# Antibody Fv variants against ribonuclease VapC

Target, ribonuclease VapC (residues unprefixed): MRQGEAVFVDSGAWIALALSRDPLHERAREHWEILEEAGGRLHTSIPVVLETFTFLERNAHRDVALAWKESIYGRVPVKVLPCELRDLAQSWDYFRRKDLHKLSAVDATSFAIMKRARIRVAFTFDHHFAAVGFRLVG

Starting Fv (heavy chain H:, light chain L:, each numbered sequentially): VH: QVQLVQSGAEVKKPGASVKVSCKAFGYTFTKHNIHWVRQAPGQGLEWVGWINPDSGKTRYAQKFQGRVTMTRDTSISTAYMELSRLRSDDTAVYYCARDGGEPLLRVFDYWGQGTMVTVSS VL: DIQMTQSPSSVSASVGDRVTIACQASQSVFEYLNWYQQRPGKAPQLLIYKASTLHSGVPSRFSGSGSGTDFTLTINSLQPEDFATYYCQQGFTEPVTFGGGTKLEIK

Backbone model:
């Protein structure tokens, strides 16, 4: 990973960072430190924020989801990118690929948004990002 | 070797304003929010608010809303806190502190040395 | 707002003693509680974050435990440099709030 690179953070990474009991928590923290040292410019998207919030609310606690949301609205330096109609329109093409088993619609929007924003690096534990040609943190 | 270095002590009269600076070293300034925390003599710690140095966005504790303004200059990696309409109970040491940056935990991993602000007639 | 209550407000102890400091939140903060040490005339320094994780460079004689509303800082085998004031701080929600402090003094 190069100094100052733009990085896209997906739901699995946010969840792993937020929950100490997540099996990937320690790996997520290690990758987070890699980003810190490289000066990575963090990005995420509105669909990812909604997916992450819903997961935390249902699987952890509503108060945890609300505290995480408050962090994303300014306390953590991250840019939250919109999902525009053009991103959604392009996202459907990923579902024609037969090798992307169990692909989520949110992941497909992430790929479209990353291409539009010229973000080539993902902080994720989801192999779909590598399968579509993005580089992973760690 | 993360370090926060604050401006020197200030003596002010009631009704004046004070502006304290906090210069950051050893990390990328825009990657961590800067919090301000104060401590009256012989007292505990009181959170004032934070600034996001990347966006300039701020959040203030309700007690200080309307009297505090937090700003930054990214070109010199410096955060500022200005407190207006000072009164004697604003006499305190004012600390800047770096947010650890974790997505959920609010933790202050590095602190400035503190700036004594004395408000007296 | 979440209120943080520390006990005791002060404690006298000797070098080599074990000291325990309690912190109670008015509502659950899960594991998102931090501990700071403040030596006289100095800024606070992070000791423990997320209830039990030692900050870099903190000696192993310090330990933290607890979750939810009840938390404990333990100092084993006190050293001369440990005589200071200790603060807990909930890091779960804003406004960020601190306990009232526990002053640890030489007996």
């Amino acid at each position: 990973m190069r100094q100052g690179e733009a990085v896209f953070v997906d739901s699995g990474a946010w969840i792993a960072l937020a929950l100490s009991r997540d099996p990937l928590h320690e790996r997520a923290r290690e990758h987070w430190e890699i980003l810190e040292e490289a000066g990575g410019r963090l990005h995420t998207s509105i669909p990812v924020v909604l997916e992450t919030f819903t997961f935390l609310e249902r699987n952890a606690h509503r108060d945890v989801a609300l505290a995480w949301k408050e962090s994303i609205y300014g306390r953590v330096p991250v840019k939250v990118l919109p999902c525009e109609l053009r991103d959604l329109a392009q996202s459907w093409d990923y579902f024609r690929r037969k090798d992307l088993h169990k692909l989520s619609a949110v992941d497909a929007t992430s790929f479209a948004i990353m291409k539009r924003a010229r973000i080539r690096v993902a902080f994720t534990f989801d192999h779909h990002f590598a399968a579509v040609g993005f580089r992973l943190v760690g | 070797q993360v370090q926060l270095v604050q401006s020197g002590a200030e003596v002010k009269k009631p009704g004046a304003s004070v502006k304290v600076s906090c210069k950051a070293f050893g990390y990328t300034f825009t990657k961590h929010n800067i919090h301000w925390v104060r401590q009256a003599p012989g007292q505990g710690l009181e959170w004032v608010g934070w600034i996001n140095p990347d966006s300039g966005k701020t959040r203030y504790a309700q007690k200080f809303q309307g009297r505090v303004t937090m700003t930054r200059d990214t070109s010199i990696s410096t955060a500022y806190m200005e407190l207006s309409r000072l009164r004697s109970d604003d006499t305190a040491v004012y600390y800047c502190a770096r947010d650890g940056g974790e997505p959920l935990l609010r933790v202050f991993d590095y602190w400035g040395q503190g700036t004594m602000v004395t408000v007296s007639s | 707002d979440i209120q943080m209550t520390q006990s005791p407000s002060s404690v006298s102890a000797s070098v080599g003693d074990r000291v325990t400091i309690a912190c109670q939140a008015s509502q659950s903060v899960f594991e998102y509680l931090n501990w700071y040490q403040q030596r006289p005339g100095k800024a606070p320094q992070l000791l423990i974050y997320k209830a039990s994780t030692l900050h870099s460079g903190v000696p192993s004689r310090f330990s933290g435990s607890g979750s939810g509303t009840d938390f404990t800082l333990t100092i084993n085998s006190l050293q001369p440099e440990d005589f200071a004031t200790y603060y807990c701080q909930q890091g779960f929600t804003e406004p960020v709030t601190f306990g009232g402090g526990t002053k640890l003094e030489i007996k």

All structures and outcomes described here were predicted by a model, not measured in an experiment.

## CDR-H3 and the light-chain aromatics

Candidate 1 changed R to K at position H:106 and F to Y at position L:30. The arginine had lain against the like-charged R75, and the phenylalanine against H61 and V64. Computed binding was essentially unchanged, and the starting Fv remained the current lead. H:K106 formed a salt bridge with E70 but stayed beside R75, while L:Y30 lost H61 and L:Y49 lost its hydrogen bond to R29. These effects may have cancelled.

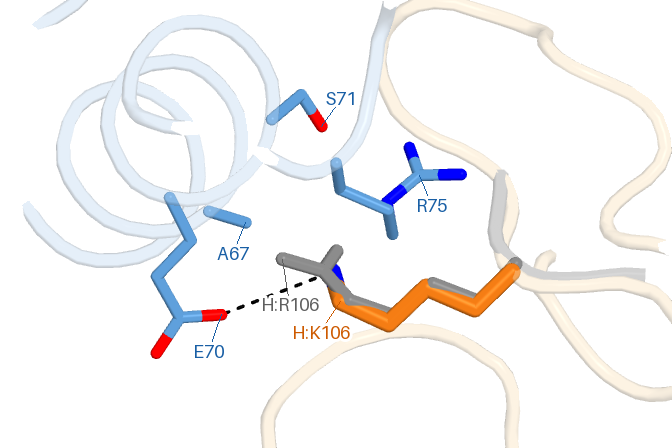
R to K at position H:106 near E70 and R75, with the old side chain gray, the new one orange and target residues blue. Each close-up shows one of several predicted models, with close polar atoms joined by dashes; the text goes by what most predictions agree on, which may be fewer bonds.

Candidate 2 combined P to W at position H:103 with F to W at position L:30. The proline had occupied a hydrophobic patch of W14, L17 and W32, its backbone bonding to S71 and R75, and L:F30 had met H61 and V64. The result was a predicted loss. Both tryptophans kept these contacts and H:W103 added V76, but the hydrogen bonds from H:H32 to E36 and L:Y49 to R29 disappeared. Either larger ring might have displaced the Fv.

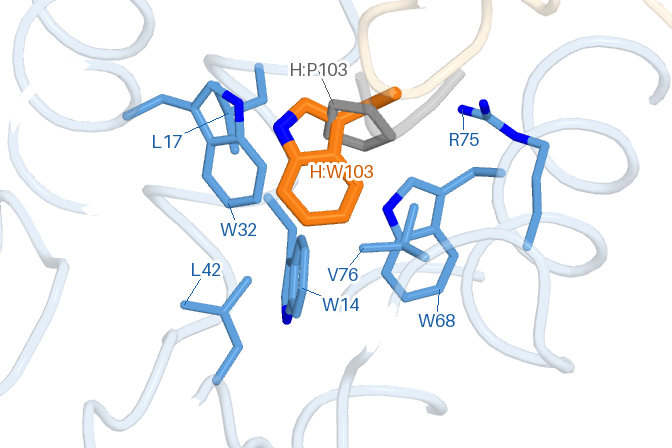
P to W at position H:103, with W14, L17, W32 and V76.

Candidate 3 carried only P to I at position H:103, facing the same patch. It was level with the current lead by the score. Isoleucine preserved the proline's contacts and reached V76, although H:D99 no longer rested against R75. The patch apparently accepted a modest aliphatic side chain without requiring the proline ring.

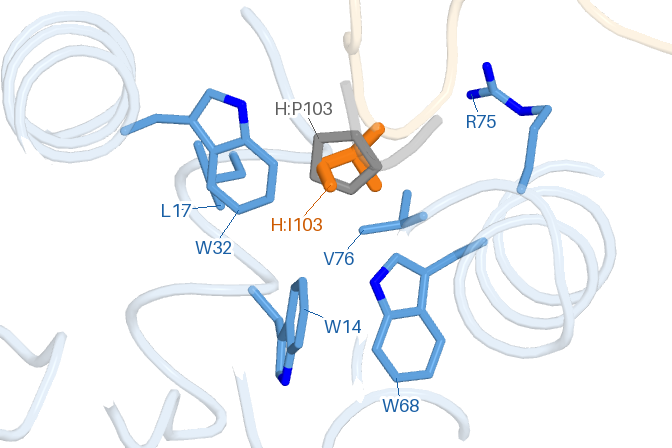
P to I at position H:103 among W14, L17, W32 and V76.

Candidate 4 changed L to K at position H:104, which had contacted A18, A67 and W68, and F to L at position L:30, beside H61 and V64. Computed binding fell sharply, and no reliable binding pose emerged. Burying a charge among nonpolar residues was a plausible cause, but the light-chain edit could also have contributed.

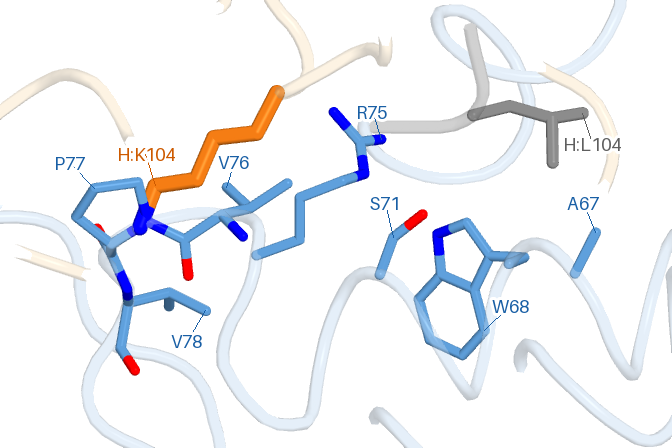
L to K at position H:104, overlaid on the current lead's pose near A67, W68 and S71.

In candidate 5, the sole edit was L to W at position H:104, again replacing the leucine against A18, A67 and W68. This was expected to reduce affinity. Tryptophan exchanged A67 for L17, and H:P103 lost its own contact with L17, suggesting that the indole crowded its neighbour.

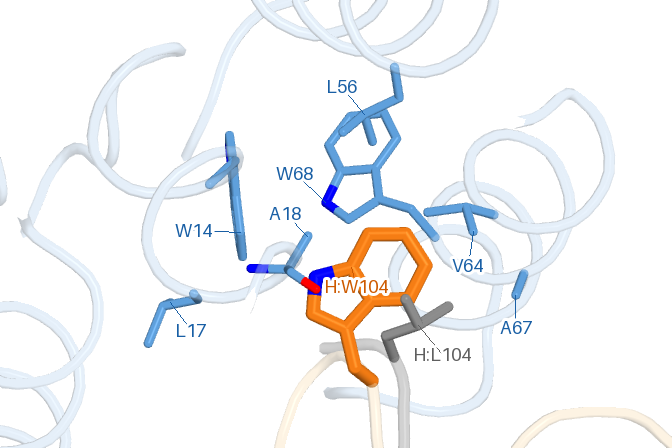
L to W at position H:104, with L17, A18, A67 and W68.

Candidate 6 introduced F to W at position L:92, where phenylalanine had covered D63, V64 and A67. A large predicted loss followed, and the complex could not be modelled with confidence. This helical surface probably fitted a phenyl ring too closely to admit a larger one.

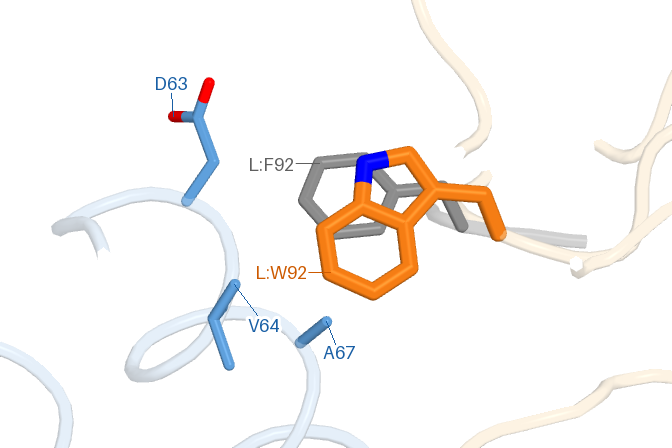
F to W at position L:92 beside D63, V64 and A67.

Candidate 7 paired L to W at position H:104 with L to Y at position H:105. The first leucine had sat against A18, A67 and W68, and the second had bonded to R75 through its backbone. The pair was far inferior by the score and had no dependable pose. Because H:W104 alone had cost less, the tyrosine seemed to add a penalty, perhaps through further crowding.

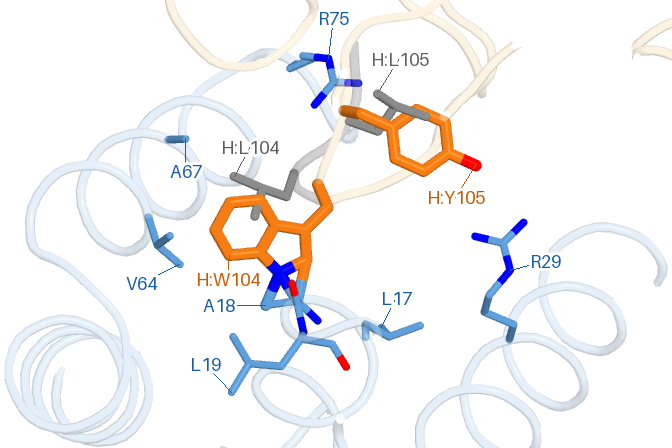
L to W at position H:104 and L to Y at position H:105, with A18, A67 and R75.

Candidate 8 changed K to D at position H:31 and P to T at position H:103. The lysine had hydrogen-bonded to the G40 backbone, and the proline had touched W14, L17 and W32. Computed binding went down. H:D31 only grazed G39 and P77, whereas H:T103 retained the proline's contacts and the H:G101 backbone gained a bond to W32. Aspartate's inability to donate a hydrogen bond, or threonine's hydroxyl in a hydrophobic patch, could have been responsible.

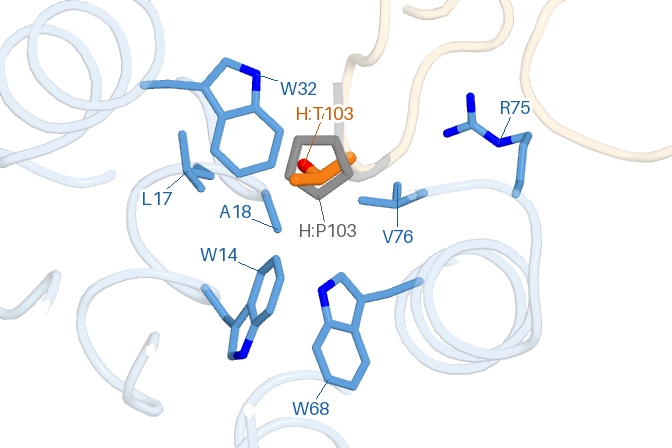
P to T at position H:103, with W14, L17 and W32.

Candidate 9 joined P to F at position H:103, on the W14, L17 and W32 patch, with F to R at position L:92, over D63, V64 and A67. The predicted loss was severe, and the placement of the Fv became uncertain. Bulk at the first site and charge in place of a phenyl ring at the second were both possible causes.

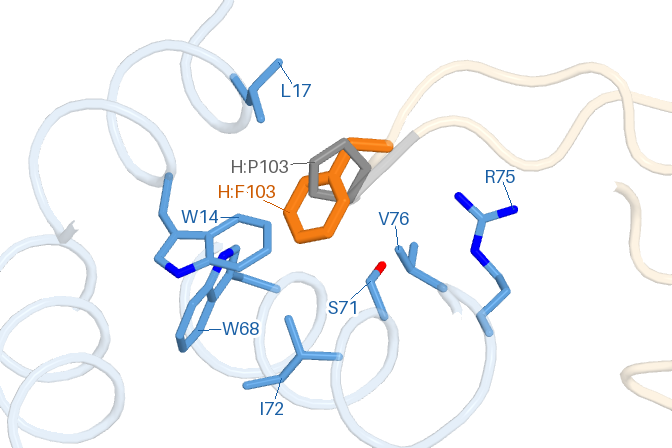
P to F at position H:103 near W14, L17, W68 and V76.

## CDR-H1 and the central contacts

Candidate 10 made the edit T to N at position H:30, where threonine had only brushed P77. Computed binding held steady, leaving the starting Fv as the current lead. Asparagine made the same marginal contact, consistent with a position at the rim of the interface.

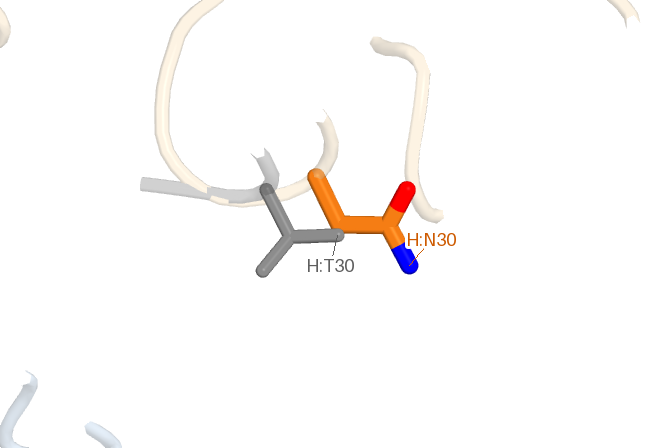
T to N at position H:30, with no target residue near enough to be drawn.

Candidate 11 changed N to A at position H:33. The asparagine had hydrogen-bonded to the backbones of G74 and R75 and leaned on R75. The edit produced a large predicted gain, and this candidate became the current lead. Alanine scarcely reached R75, but a backbone bond to that residue passed from H:P103 to H:L104, H:R106 bonded to S71, and H:K31 met R41. Removing the amide may have let CDR-H3 settle more favorably. Its hydrogen bonds may also never have repaid the cost of shedding water.

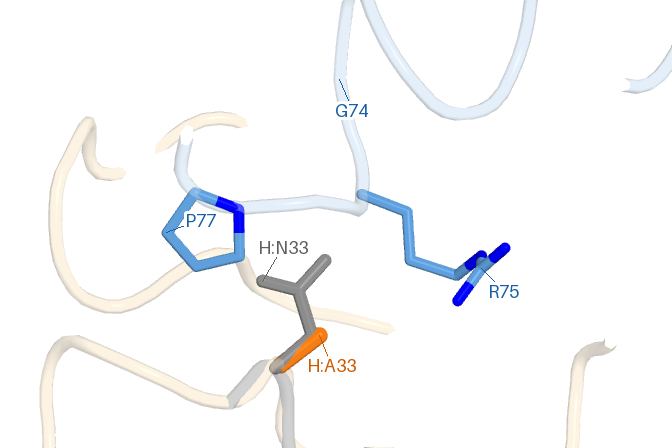
N to A at position H:33, with G74, R75 and P77.

Candidate 12 built on this with A to W at position H:33 and L to V at position H:104. Alanine had made little contact, while leucine had touched A18, A67 and W68. The candidate was superior by the score, and both edits were carried forward. H:W33 covered G74 and R75, taking over from H:W50. H:V104 gave up A18 but added a backbone bond to S71. Elsewhere, H:K31 traded R41 for G39 and P77, and H:R98 formed a salt bridge with E36. Aromatic packing or a more compact loop tip could have helped, but neither edit was tested alone.

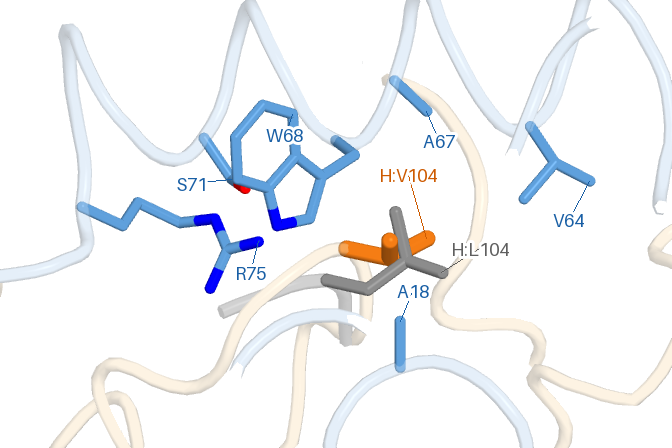
L to V at position H:104 near A67, W68, S71 and R75.

Candidate 13 changed P to Y at position H:103 and Y to L at position L:32. The proline had contacted W14, L17, W32 and V76, and the tyrosine had bonded to the A18 backbone and touched V64. Computed binding dropped steeply, with no trustworthy pose to inspect. Leucine lacked the hydrogen-bonding hydroxyl, and a large ring at H:103 may have compounded the problem.

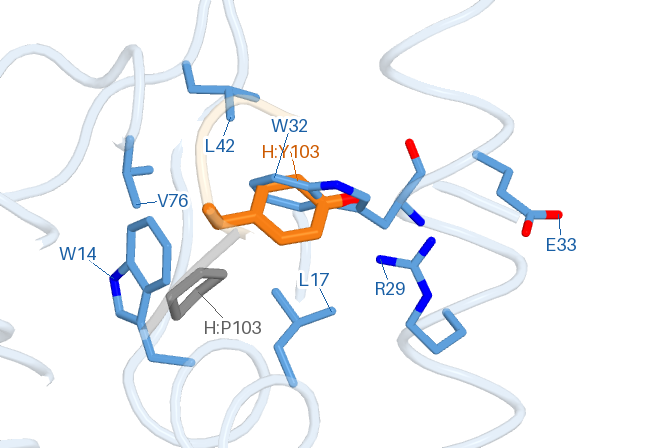
P to Y at position H:103, overlaid on the current lead's pose near W14, L17 and W32.

Candidate 14 carried K to R at position H:31, where lysine had bonded to the G39 and G40 backbones and rested on P77. No appreciable change in affinity was predicted, so lysine was retained. Arginine kept G40 and P77 and exchanged the G39 bond for a salt bridge with E36, apparently an even trade.

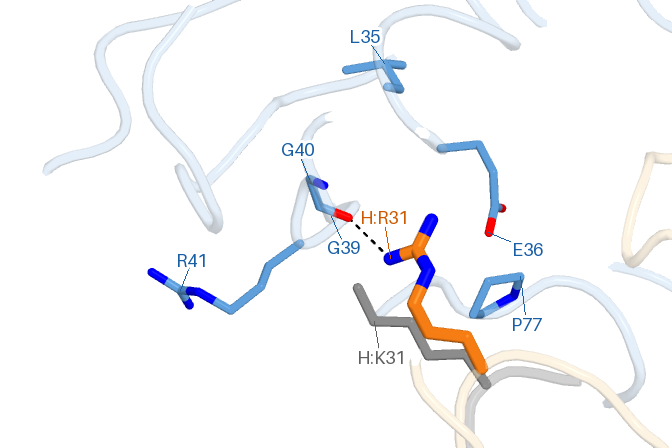
K to R at position H:31, with E36, G39, G40 and P77.

## The light-chain loops and CDR-H3

Candidate 15 combined F to S at position L:30 with Y to N at position L:32. Between them, the rings had covered H61, D63 and V64 and bonded to the A18 backbone. These edits were expected to reduce affinity greatly. Neither small polar residue held a stable contact. The heavy chain gained contacts with G74 and A18 but lost its bonds to G40 and E36, suggesting that the rings had helped to position the whole Fv.

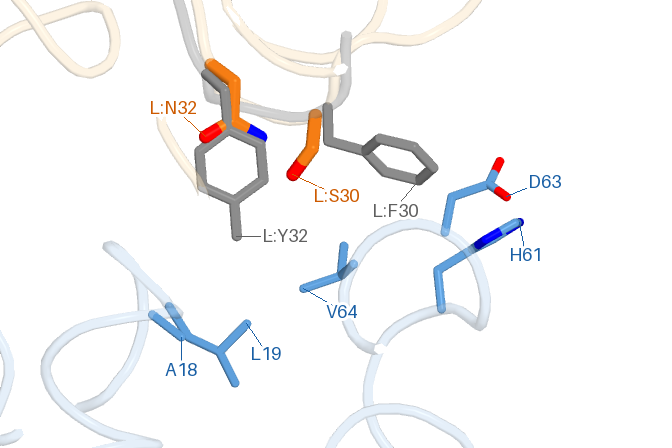
F to S at position L:30 and Y to N at position L:32, with A18, H61, D63 and V64.

Candidate 16 changed R to W at position H:106 and K to R at position L:50. The arginine had still lain against R75, and the lysine had bonded to the L17 backbone and touched S20 and H25. Computed binding went up, and both edits entered the current lead. H:W106 lay against R75 without charge repulsion. L:R50 bonded to the backbones of both L17 and A18, keeping H25 but not S20, while H:V104 lost A67. Relief of repulsion, the added hydrogen bond or both could have explained the gain.

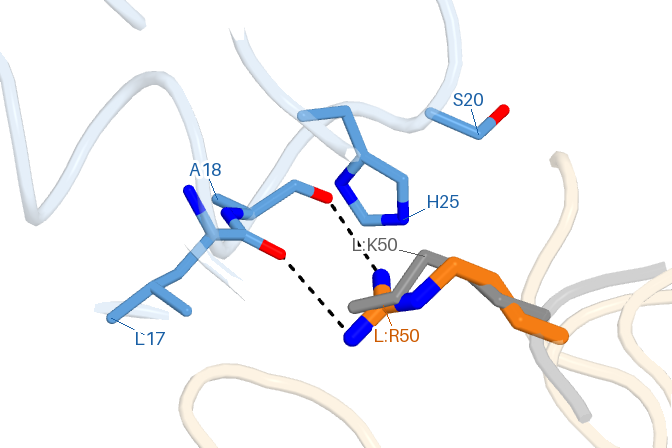
K to R at position L:50 beside L17, A18, S20 and H25.

Candidate 17 introduced V to E at position H:104. Valine had nestled against W68, with backbone bonds to S71 and R75. The outcome was a large predicted loss, and no convincing complex was obtained. Together with the earlier lysine variant, this suggested that the site tolerated charge of either sign poorly.

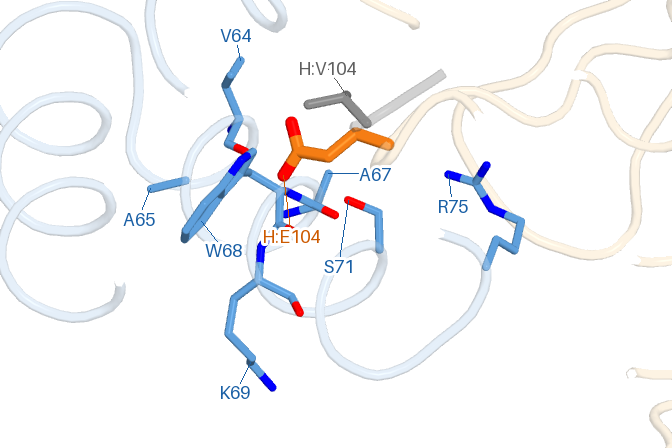
V to E at position H:104, overlaid on the current lead's pose near W68, S71 and R75.

## The interface as a whole

Candidate 16 ranked best overall and was far superior to the starting Fv by the score. Its net edits were N to W at position H:33, L to V at position H:104, R to W at position H:106 and K to R at position L:50, and its interface was predicted with confidence.

Final Fv: VH: QVQLVQSGAEVKKPGASVKVSCKAFGYTFTKHWIHWVRQAPGQGLEWVGWINPDSGKTRYAQKFQGRVTMTRDTSISTAYMELSRLRSDDTAVYYCARDGGEPVLWVFDYWGQGTMVTVSS VL: DIQMTQSPSSVSASVGDRVTIACQASQSVFEYLNWYQQRPGKAPQLLIYRASTLHSGVPSRFSGSGSGTDFTLTINSLQPEDFATYYCQQGFTEPVTFGGGTKLEIK

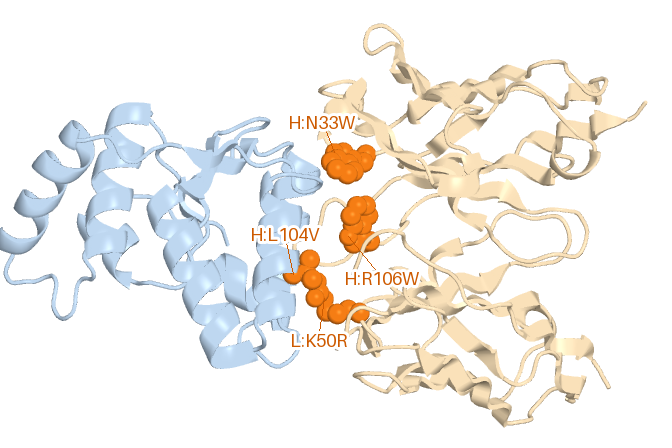
The final complex, with VapC pale blue, the Fv pale orange and side chains that differ from the start as orange spheres.

The predictions favored compact, nonpolar side chains at the tip of CDR-H3. Proline or isoleucine suited H:103, against W14, L17, W32 and V76, and valine or leucine suited H:104, against W68. Around R75, the preferred arrangement combined a salt bridge from H:D99, hydrogen bonds from the CDR-H3 backbone, and tryptophans at H:33 and H:106, although each tryptophan arrived with another edit. The clearest single-edit gain came from removing the asparagine at H:33, despite its hydrogen bonds.

On the light chain, the predictions favored keeping the aromatic L:F30, L:Y32 and L:F92 around V64, with arginine at L:50 donating hydrogen bonds to the L17 and A18 backbones. On the heavy-chain flank, lysine or arginine at H:31 served the G40 backbone, while H:H32 and H:R98 engaged E36.

The predictions argued most directly against glutamate or tryptophan at H:104, tryptophan at L:92, and replacing both CDR-L1 rings with small polar residues. Large aromatics at H:103, lysine at H:104, tyrosine at H:105, arginine at L:92 and aspartate at H:31 also accompanied predicted losses, though only in paired edits.